The target was a bacterial Dabb family protein.

Target sequence: MAIRHVFLWNVTPDADPVFVLNRLNELPDTIPGALSWTSGAHQGEEGNSGALWQYALVADYPSMEALEAYSDHPFHQQVVEELLPFFADRAVCDFALGEAEASN

Starting antibody Fv (heavy and light chains, each numbered sequentially): VH: EVQLVESGGGLVQPGGSLRLSCAASGFSIKIVDIHWVRQAPGKGLEWVGWIEGYRGDTDYADSVKGRFTISADTSKNTAYLQMNSLRAEDTAVYYCARTSFVSPSPYYWGQGTLVTVSS VL: DIQMTQSPSSLSASVGDRVTITCRASQDIGNSLAWYQQKPGKAPKLLIYSAGYRPSGVPSRFSGSGSGTDFTLTISSLQPEDFATYYCQQDYDSIYTFGQGTKVEIK

Backbone model:
């Protein structure tokens, strides 16, 4: 069952947001397994109940085991540790694709 | 290899204090959460508390709140459990554990260290 | 705050049996439930996270199911190394709680 990994973040005021985005996009170049990987900056003005999320990435994996392997990869750990000082906030949502259709 | 090693357990009198250490290797404690879980002799598991590795946010079980403090020293890659005002019911094996990146639950566990609170 | 109640407290089974252990949460916790195995003198081992996912290296005979308040751990064919105590644990809020444990013994 494929998993959609959604990662949202805001950068600290002094961070270079282009560096952060580009560094995150190196992950699928080095770590195999993603079915798809898309990222970008917030483009709208529609608010939410809190601060806007400035950036998102969305990646699909063929299974939770594949997402776990990606998350445990040494390069992923290195990038997370490097980028932690630049995140003002972040959120993750991992969900199954076609779960309602795949319920058997 | 991911490894956590608890130390600092021993015999202490009621009302005393003790600090446990959780030395981590194979990963940086900044990128995960560290949990403390205890088990009294012959009893089940009891969650004690946690620390978020980067920001240092903590929370505690009601049974230890106000008496126990979890901290981390990222330069030593070590988490700590400071236990004050110890009671007989605090006698247990104390485990530290870290989370994975796909679940907020304890995933990798240390071997445990025994704390005995006795007159 | 969130109480976790396991059933049964203990059971006896033979190698090859299908074993089912249940866990009930005192409130809706979605899929925020983990299962652990513990052998005497050893640290707990994570068997199931998020109600139904196995960590790498956990045998496929272990499966988890359920959501909301009622959860089940199933061992499809009990092996000699599976005689242990099993715990459920919720990670729904910032304060985690364990069930009281289920001891699985050889018949």
């Amino acid at each position: 069952m494929a998993i959609r990994h959604v990662f949202l973040w805001n950068v600290t005021p002094d961070a270079d947001p282009v560096f952060v985005l580009n560094r995150l996009n190196e992950l699928p170049d080095t770590i195999p397994g993603a079915l798809s990987w898309t990222s970008g900056a917030h483009q709208g003005e529609e608010g939410n109940s809190g601060a806007l999320w400035q950036y998102a990435l969305v990646a699909d994996y063929p299974s939770m085991e594949a997402l776990e392997a990606y998350s445990d990869h040494p390069f992923h750990q290195q990038v997370v540790e490097e980028l932690l000082p630049f995140f003002a906030d972040r959120a993750v949502c991992d969900f199954a694709l076609g779960e309602a259709e795949a319920s058997n | 290899e991911v490894q956590l090693v608890e130390s600092g357990g021993g015999l202490v009198q009621p009302g005393g204090s003790l600090r446990l250490s959780c030395a981590a290797s194979g990963f940086s404690i900044k990128i995960v959460d560290i949990h403390w879980v205890r088990q009294a002799p012959g009893k089940g598991l009891e969650w004690v508390g946690w620390i978020e590795g980067y920001r240092g946010d903590t929370d505690y079980a009601d049974s230890v709140k106000g008496r126990f403090t979890i901290s981390a020293d990222t330069s030593k890659n070590t988490a700590y459990l400071q236990m004050n005002s110890l009671r007989a019911e605090d006698t247990a094996v104390y485990y530290c554990a870290r989370t994975s990146f796909v679940s907020p639950s304890p995933y990798y566990w240390g071997q445990g260290t025994l704390v005995t609170v006795s007159s | 705050d969130i109480q976790m109640t396991q059933s049964p407290s203990s059971l006896s089974a033979s190698v090859g049996d299908r074993v089912t252990i249940t866990c009930r949460a005192s409130q809706d916790i979605g899929n925020s439930l983990a299962w652990y195995q513990q052998k005497p003198g050893k640290a707990p081992k994570l068997l199931i996270y998020s109600a139904g996912y196995r960590p790498s290296g956990v045998p496929s005979r272990f499966s988890g199911s359920g959501s909301g308040t009622d959860f089940t751990l199933t061992i499809s064919s009990l092996q000699p190394e599976d005689f242990a105590t099993y715990y459920c644990q919720q990670d729904y809020d910032s304060i985690y709680t364990f069930g009281q444990g289920t001891k699985v013994e050889i018949k």

All structures and binding effects described here came from computation rather than measurement.

### Mutant 1: heavy-chain Y54I

Heavy-chain Y54, in CDR-H2, rested against target L84 and was replaced by isoleucine. The Y54I mutant was predicted to bind far less tightly than the starting design, which remained the running best. It could not be placed reliably on the target, so no contacts were available to explain the loss. Possibly a short, branched side chain could not replace the flat aromatic ring.

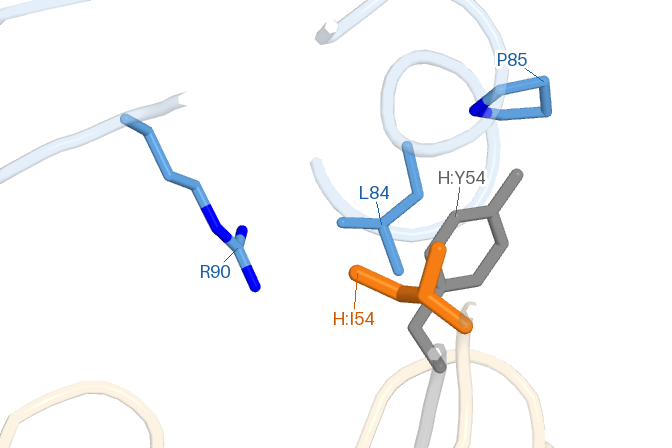
Heavy-chain Y54I is shown with target L84, P85 and R90, with the old side chain in gray, the new one in orange and target residues in blue. Throughout, dashed lines are the polar contacts of just the one model drawn; the discussion ignores those that don't recur across predictions.

### Mutant 2: heavy-chain S28A, I31L and R55G

In heavy-chain CDR-H1, S28 hydrogen-bonded to target E81, and I31 lay against target Q77, V80, E81 and L84. In CDR-H2, R55 hydrogen-bonded to the backbone of target A88. Together, S28A, I31L and R55G were predicted to be strongly unfavorable for binding and were discarded. No dependable binding mode emerged. Alanine and glycine could not have supplied the side-chain hydrogen bonds, and leucine may have fitted differently, but these effects were not separated.

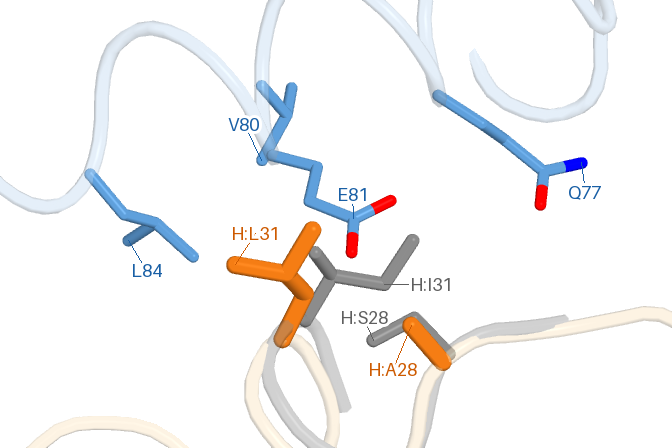
Heavy-chain I31L and S28A are superimposed on the earlier design's pose, beside target Q77, V80, E81 and L84.

### Mutant 3: heavy-chain T99D

Heavy-chain T99, in CDR-H3, had no persistent contact with the target. The complex bearing T99D was predicted to be about as tight as that of the running best, and the substitution was not retained. Aspartate also lacked a stable target partner, which probably explained why its charge was tolerated. Heavy-chain F101 gained contact with target H76, without evident benefit.

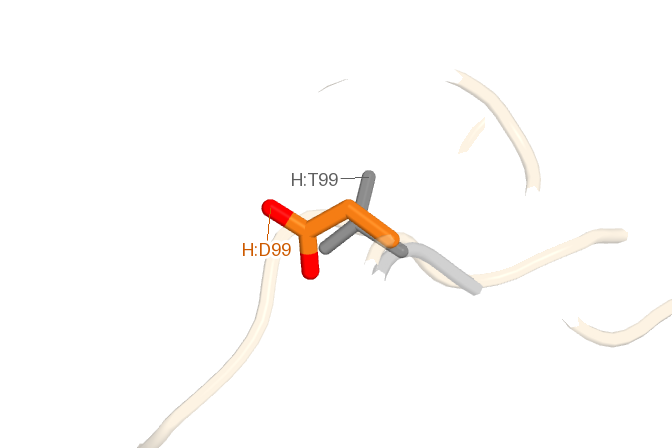
Heavy-chain T99D is shown with no target residue near enough to draw.

### Mutant 4: light-chain Y49F

Light-chain Y49, a framework residue, packed against target M64. Y49F was predicted to help binding, and this mutant became the running best. Phenylalanine preserved the M64 contact, while heavy-chain F101 gained contact with target H76. Because that gain had also accompanied the neutral T99D, the likelier explanation was that a ring without a polar hydroxyl better suited the nonpolar methionine.

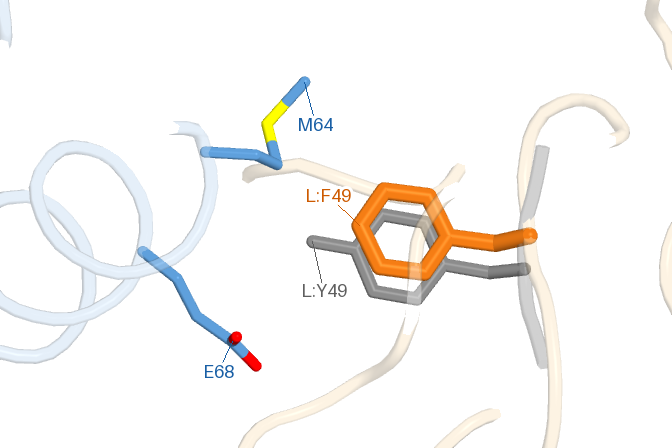
Light-chain Y49F is shown with target M64 and E68.

### Mutant 5: heavy-chain V32F

Heavy-chain V32, in CDR-H1, did not consistently touch the target. The V32F mutant was expected to bind more tightly than the running best and replaced it. The new ring reached target Q77, while heavy-chain F101 exchanged its Q77 contact for one with target V80. The larger side chain probably filled unused space, allowing the two rings to cover more of this helix.

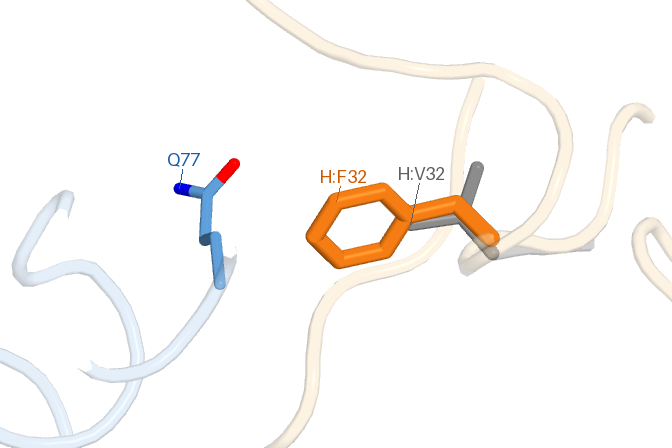
Heavy-chain V32F is shown with target Q77.

### Mutant 6: heavy-chain S28D

Heavy-chain S28 hydrogen-bonded to target E81. S28D was computed to be unfavorable for binding and was not kept. Aspartate still touched E81 but replaced the hydrogen bond with a close approach between negative charges, making repulsion the likely cause. Heavy-chain Y54 also lost a contact it had by then formed with target P85.

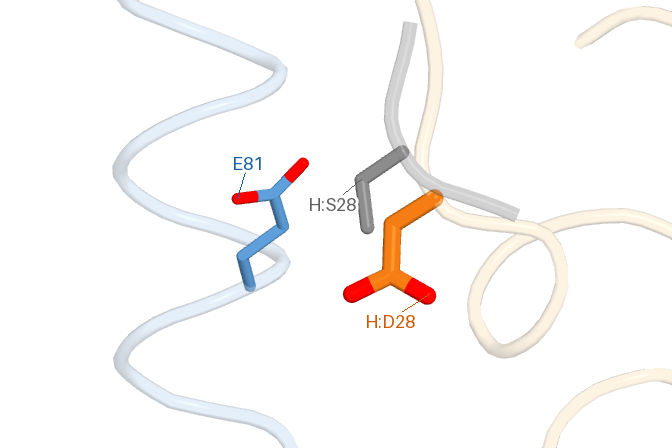
Heavy-chain S28D is shown with target E81.

### Mutant 7: heavy-chain Y54W

Heavy-chain Y54 lay against target L84 and P85. With Y54W, the modelled complex was tighter, and this mutant became the running best. Tryptophan hydrogen-bonded to the backbone of target L84 and packed against L84, F87, A88, D89 and R90. Neighboring heavy-chain R55 gained a salt bridge to target D89. The indole probably suited this site because it combined a hydrogen-bond donor with a surface broad enough to reach from the helix to the adjoining strand.

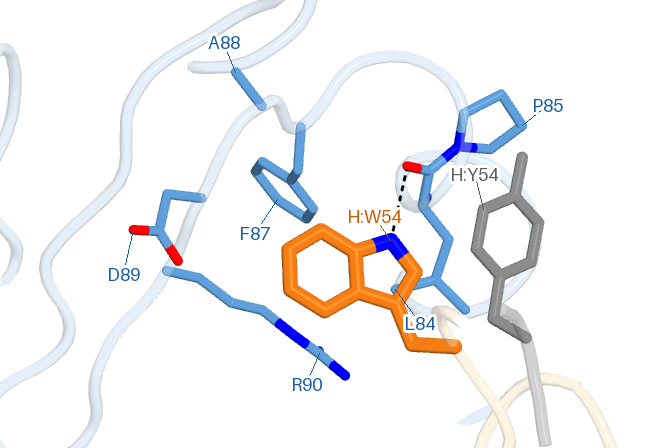
Heavy-chain Y54W is shown with target L84, P85, F87, A88, D89 and R90.

### Mutant 8: heavy-chain F27Y and Y107S, light-chain R54Y

Heavy-chain F27 (CDR-H1) only grazed target Q77, and light-chain R54 (CDR-L2) made marginal contact with target E68. Heavy-chain Y107 (CDR-H3) both packed against E68 and hydrogen-bonded to it. Evaluated together, F27Y, Y107S and R54Y hurt predicted binding and were discarded.

Heavy-chain Y27 remained peripheral, and neither heavy-chain S107 nor light-chain Y54 held a target contact. Heavy-chain I31 also lost target L84, and heavy-chain F32 lost target Q77. Releasing E68 plausibly contributed, although no substitution was tested alone.

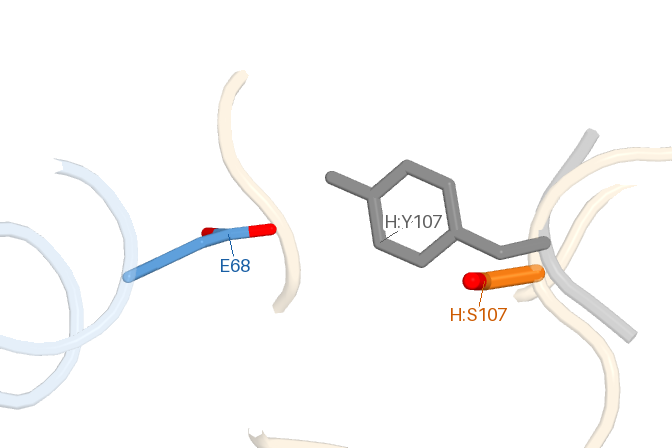
Heavy-chain Y107S is shown with target E68.

### Mutant 9: light-chain Y53W

Light-chain Y53, in CDR-L2, rested on target M64. The Y53W mutant was expected to bind about as tightly as the running best and was not carried forward. Tryptophan touched target I3 as well as M64, and light-chain S56 gained a backbone hydrogen bond with target E68. The added contacts did not explain the unchanged outcome, though tyrosine may already have covered M64 adequately.

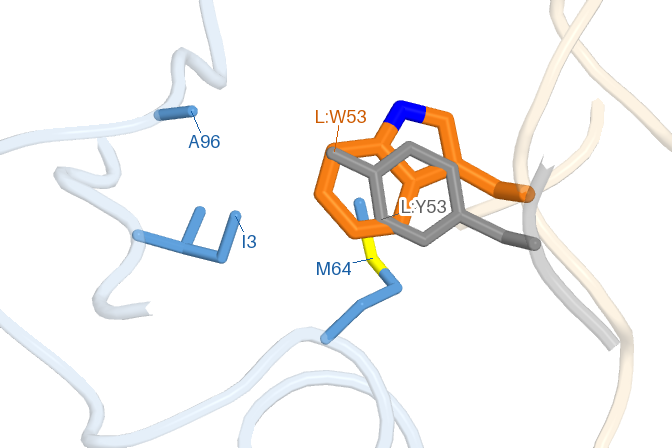
Light-chain Y53W is shown with target I3, M64 and A96.

### Mutant 10: heavy-chain W54Y, light-chain G52I and I95P

Heavy-chain W54 engaged target L84 and F87 through R90, whereas light-chain G52 (CDR-L2) and I95 (CDR-L3) had no lasting target contacts. The combination of W54Y, G52I and I95P was predicted to be unfavorable for binding, and the running best stood.

The restored tyrosine touched only target L84 and P85, without the backbone hydrogen bond, and heavy-chain R55 lost its salt bridge to target D89. Neither new light-chain residue engaged the target. Reversal of the earlier Y54W gain was the simplest explanation, although indirect light-chain effects were not excluded.

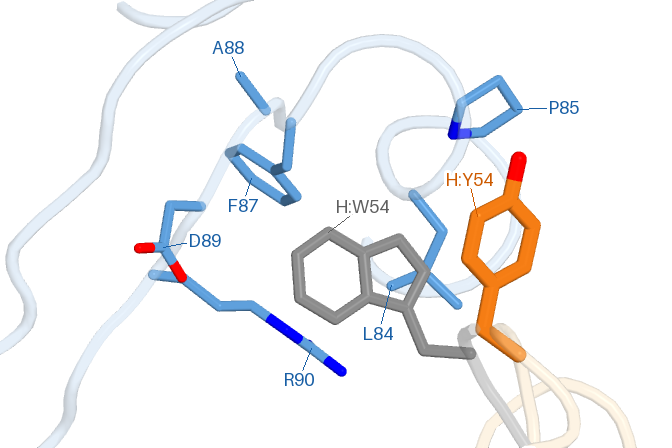
Heavy-chain W54Y is shown with target L84, P85, F87, A88, D89 and R90.

### Mutant 11: heavy-chain V102K

Heavy-chain V102, in CDR-H3, sat against the target helix at M64, L67 and E68. The complex bearing V102K was predicted to be far looser than that of the running best, and the substitution was dropped. No reliable arrangement of the complex was obtained. Despite the nearby acidic E68, a long, charged lysine was probably hard to accommodate against methionine and leucine.

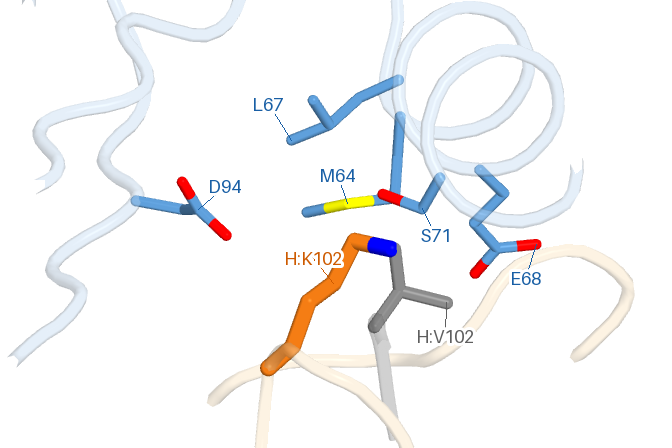
Heavy-chain V102K is shown with target M64, L67, E68, S71 and D94.

### Mutant 12: heavy-chain K30Y, T99D and Y107R

Heavy-chain K30 (CDR-H1) touched target E81, although their initial salt bridge was no longer present. Heavy-chain T99 had no stable target partner, and Y107 packed against and hydrogen-bonded to target E68. Together, K30Y, T99D and Y107R helped computed binding, and all three entered the running best.

Heavy-chain Y30 lay against target L84 and P85, R107 formed a salt bridge with E68, and D99 still made no consistent contact. Light-chain S56 gained a backbone hydrogen bond with E68. Since T99D alone had been neutral earlier, the gain probably came from the new nonpolar packing, the charge pairing or both.

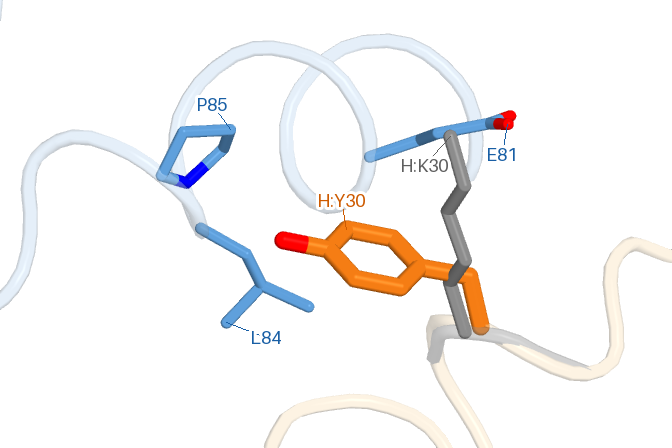
Heavy-chain K30Y is shown with target E81, L84 and P85.

### Mutant 13: light-chain D93G

Light-chain D93, in CDR-L3, made no sustained contact with the target. The D93G mutant was predicted to bind about as tightly as the running best and was not retained. Glycine did not engage the target either, suggesting that this side chain mattered little to the interface.

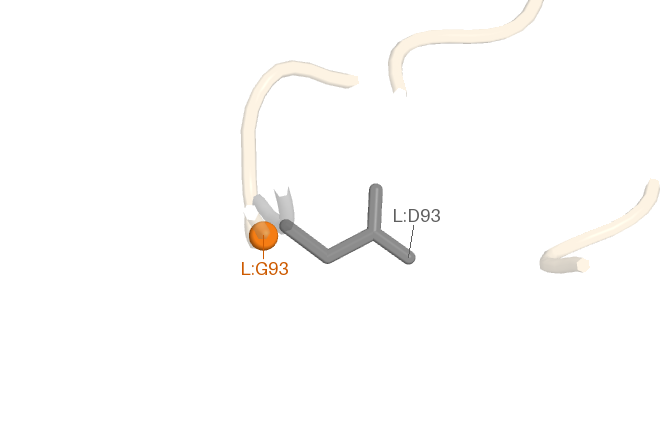
Light-chain D93G is shown with no target residue close enough to include.

### Mutant 14: heavy-chain W54Y, F101Q and V102F

Heavy-chain W54 hydrogen-bonded to the target backbone at L84 and touched L84, F87 and R90. In CDR-H3, F101 covered target S71, H76 and V80, and V102 met target M64, L67 and E68. Combined, W54Y, F101Q and V102F were computed to be strongly unfavorable for binding and were discarded.

The mutant's position on the target was too uncertain to assign contacts. Tyrosine had already compared poorly with tryptophan at position 54, glutamine removed an aromatic surface, and phenylalanine may have crowded the valine site, but their individual contributions were unknown.

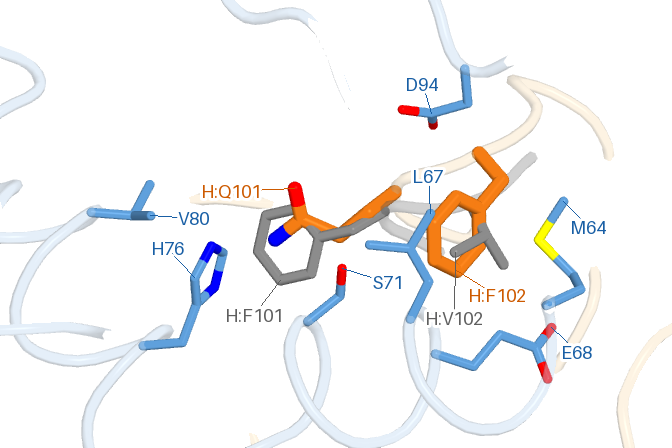
Heavy-chain V102F and F101Q are shown with target M64, L67, E68, S71, H76, V80 and D94.

### Mutant 15: light-chain G52I

Light-chain G52 had no persistent target contact. The modelled complex bearing G52I was about as tight as that of the running best, which was kept. Isoleucine found no stable partner, and neighboring light-chain Y53 lost a contact it had acquired with target I3, apparently at little cost. This suggested that G52I had not driven the loss in mutant 10.

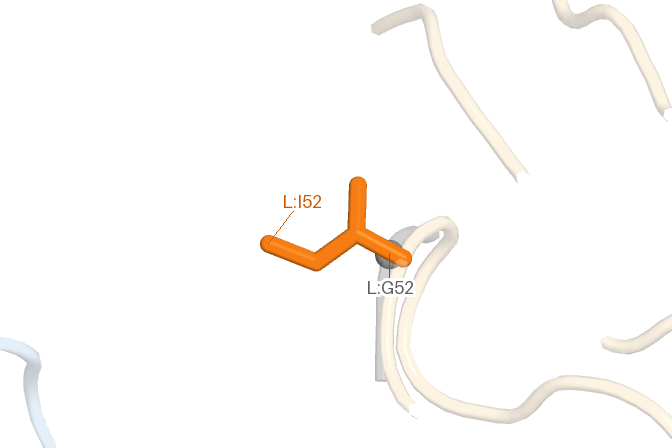
Light-chain G52I is shown with no target residue near enough to draw.

### Overall best design

Mutant 12 was the overall best and was predicted to bind far better than the starting design, with a confidently modelled interface. It carried heavy-chain K30Y, V32F, Y54W, T99D and Y107R, together with light-chain Y49F.

Final sequence: VH: EVQLVESGGGLVQPGGSLRLSCAASGFSIYIFDIHWVRQAPGKGLEWVGWIEGWRGDTDYADSVKGRFTISADTSKNTAYLQMNSLRAEDTAVYYCARDSFVSPSPRYWGQGTLVTVSS VL: DIQMTQSPSSLSASVGDRVTITCRASQDIGNSLAWYQQKPGKAPKLLIFSAGYRPSGVPSRFSGSGSGTDFTLTISSLQPEDFATYYCQQDYDSIYTFGQGTKVEIK

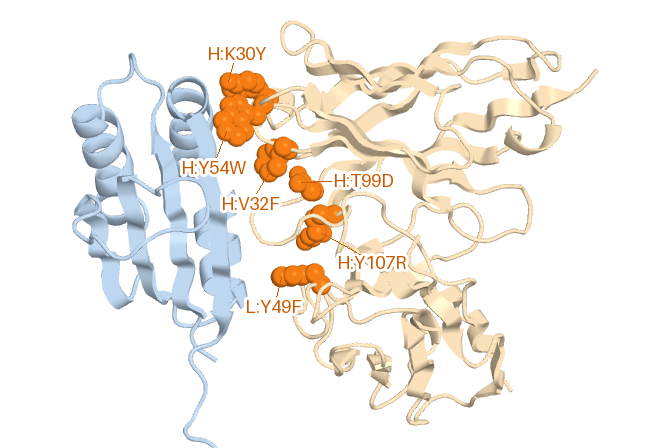
The final complex is shown with the target in pale blue, the binder in pale orange and the side chains that differ from the start as orange spheres.

The predictions favored aromatic and nonpolar coverage of the target's helical surface. Along target H76 to P85, this came from heavy-chain Y30, I31, F32, W54 and F101, with W54 also bonding to the backbone and reaching the adjacent strand. Around target M64, it came from compact heavy-chain V102 and the rings of light-chain F49 and Y53. Single substitutions directly supported phenylalanine at heavy-chain 32 and light-chain 49, and tryptophan at heavy-chain 54.

The favored design also gave the target's acidic residues complementary heavy-chain partners: a neutral hydrogen-bond donor at 28 for E81, and arginines at 55 for D89 and at 107 for E68, although neither arginine was tested in isolation. Changes at heavy-chain 99 and light-chain 52 and 93, or a larger ring at light-chain 53, offered no predicted benefit. The predictions argued against an acidic residue at heavy-chain 28, isoleucine at heavy-chain 54, lysine at heavy-chain 102, and combinations that replaced established contact residues with side chains unable to supply similar packing or polar bonds.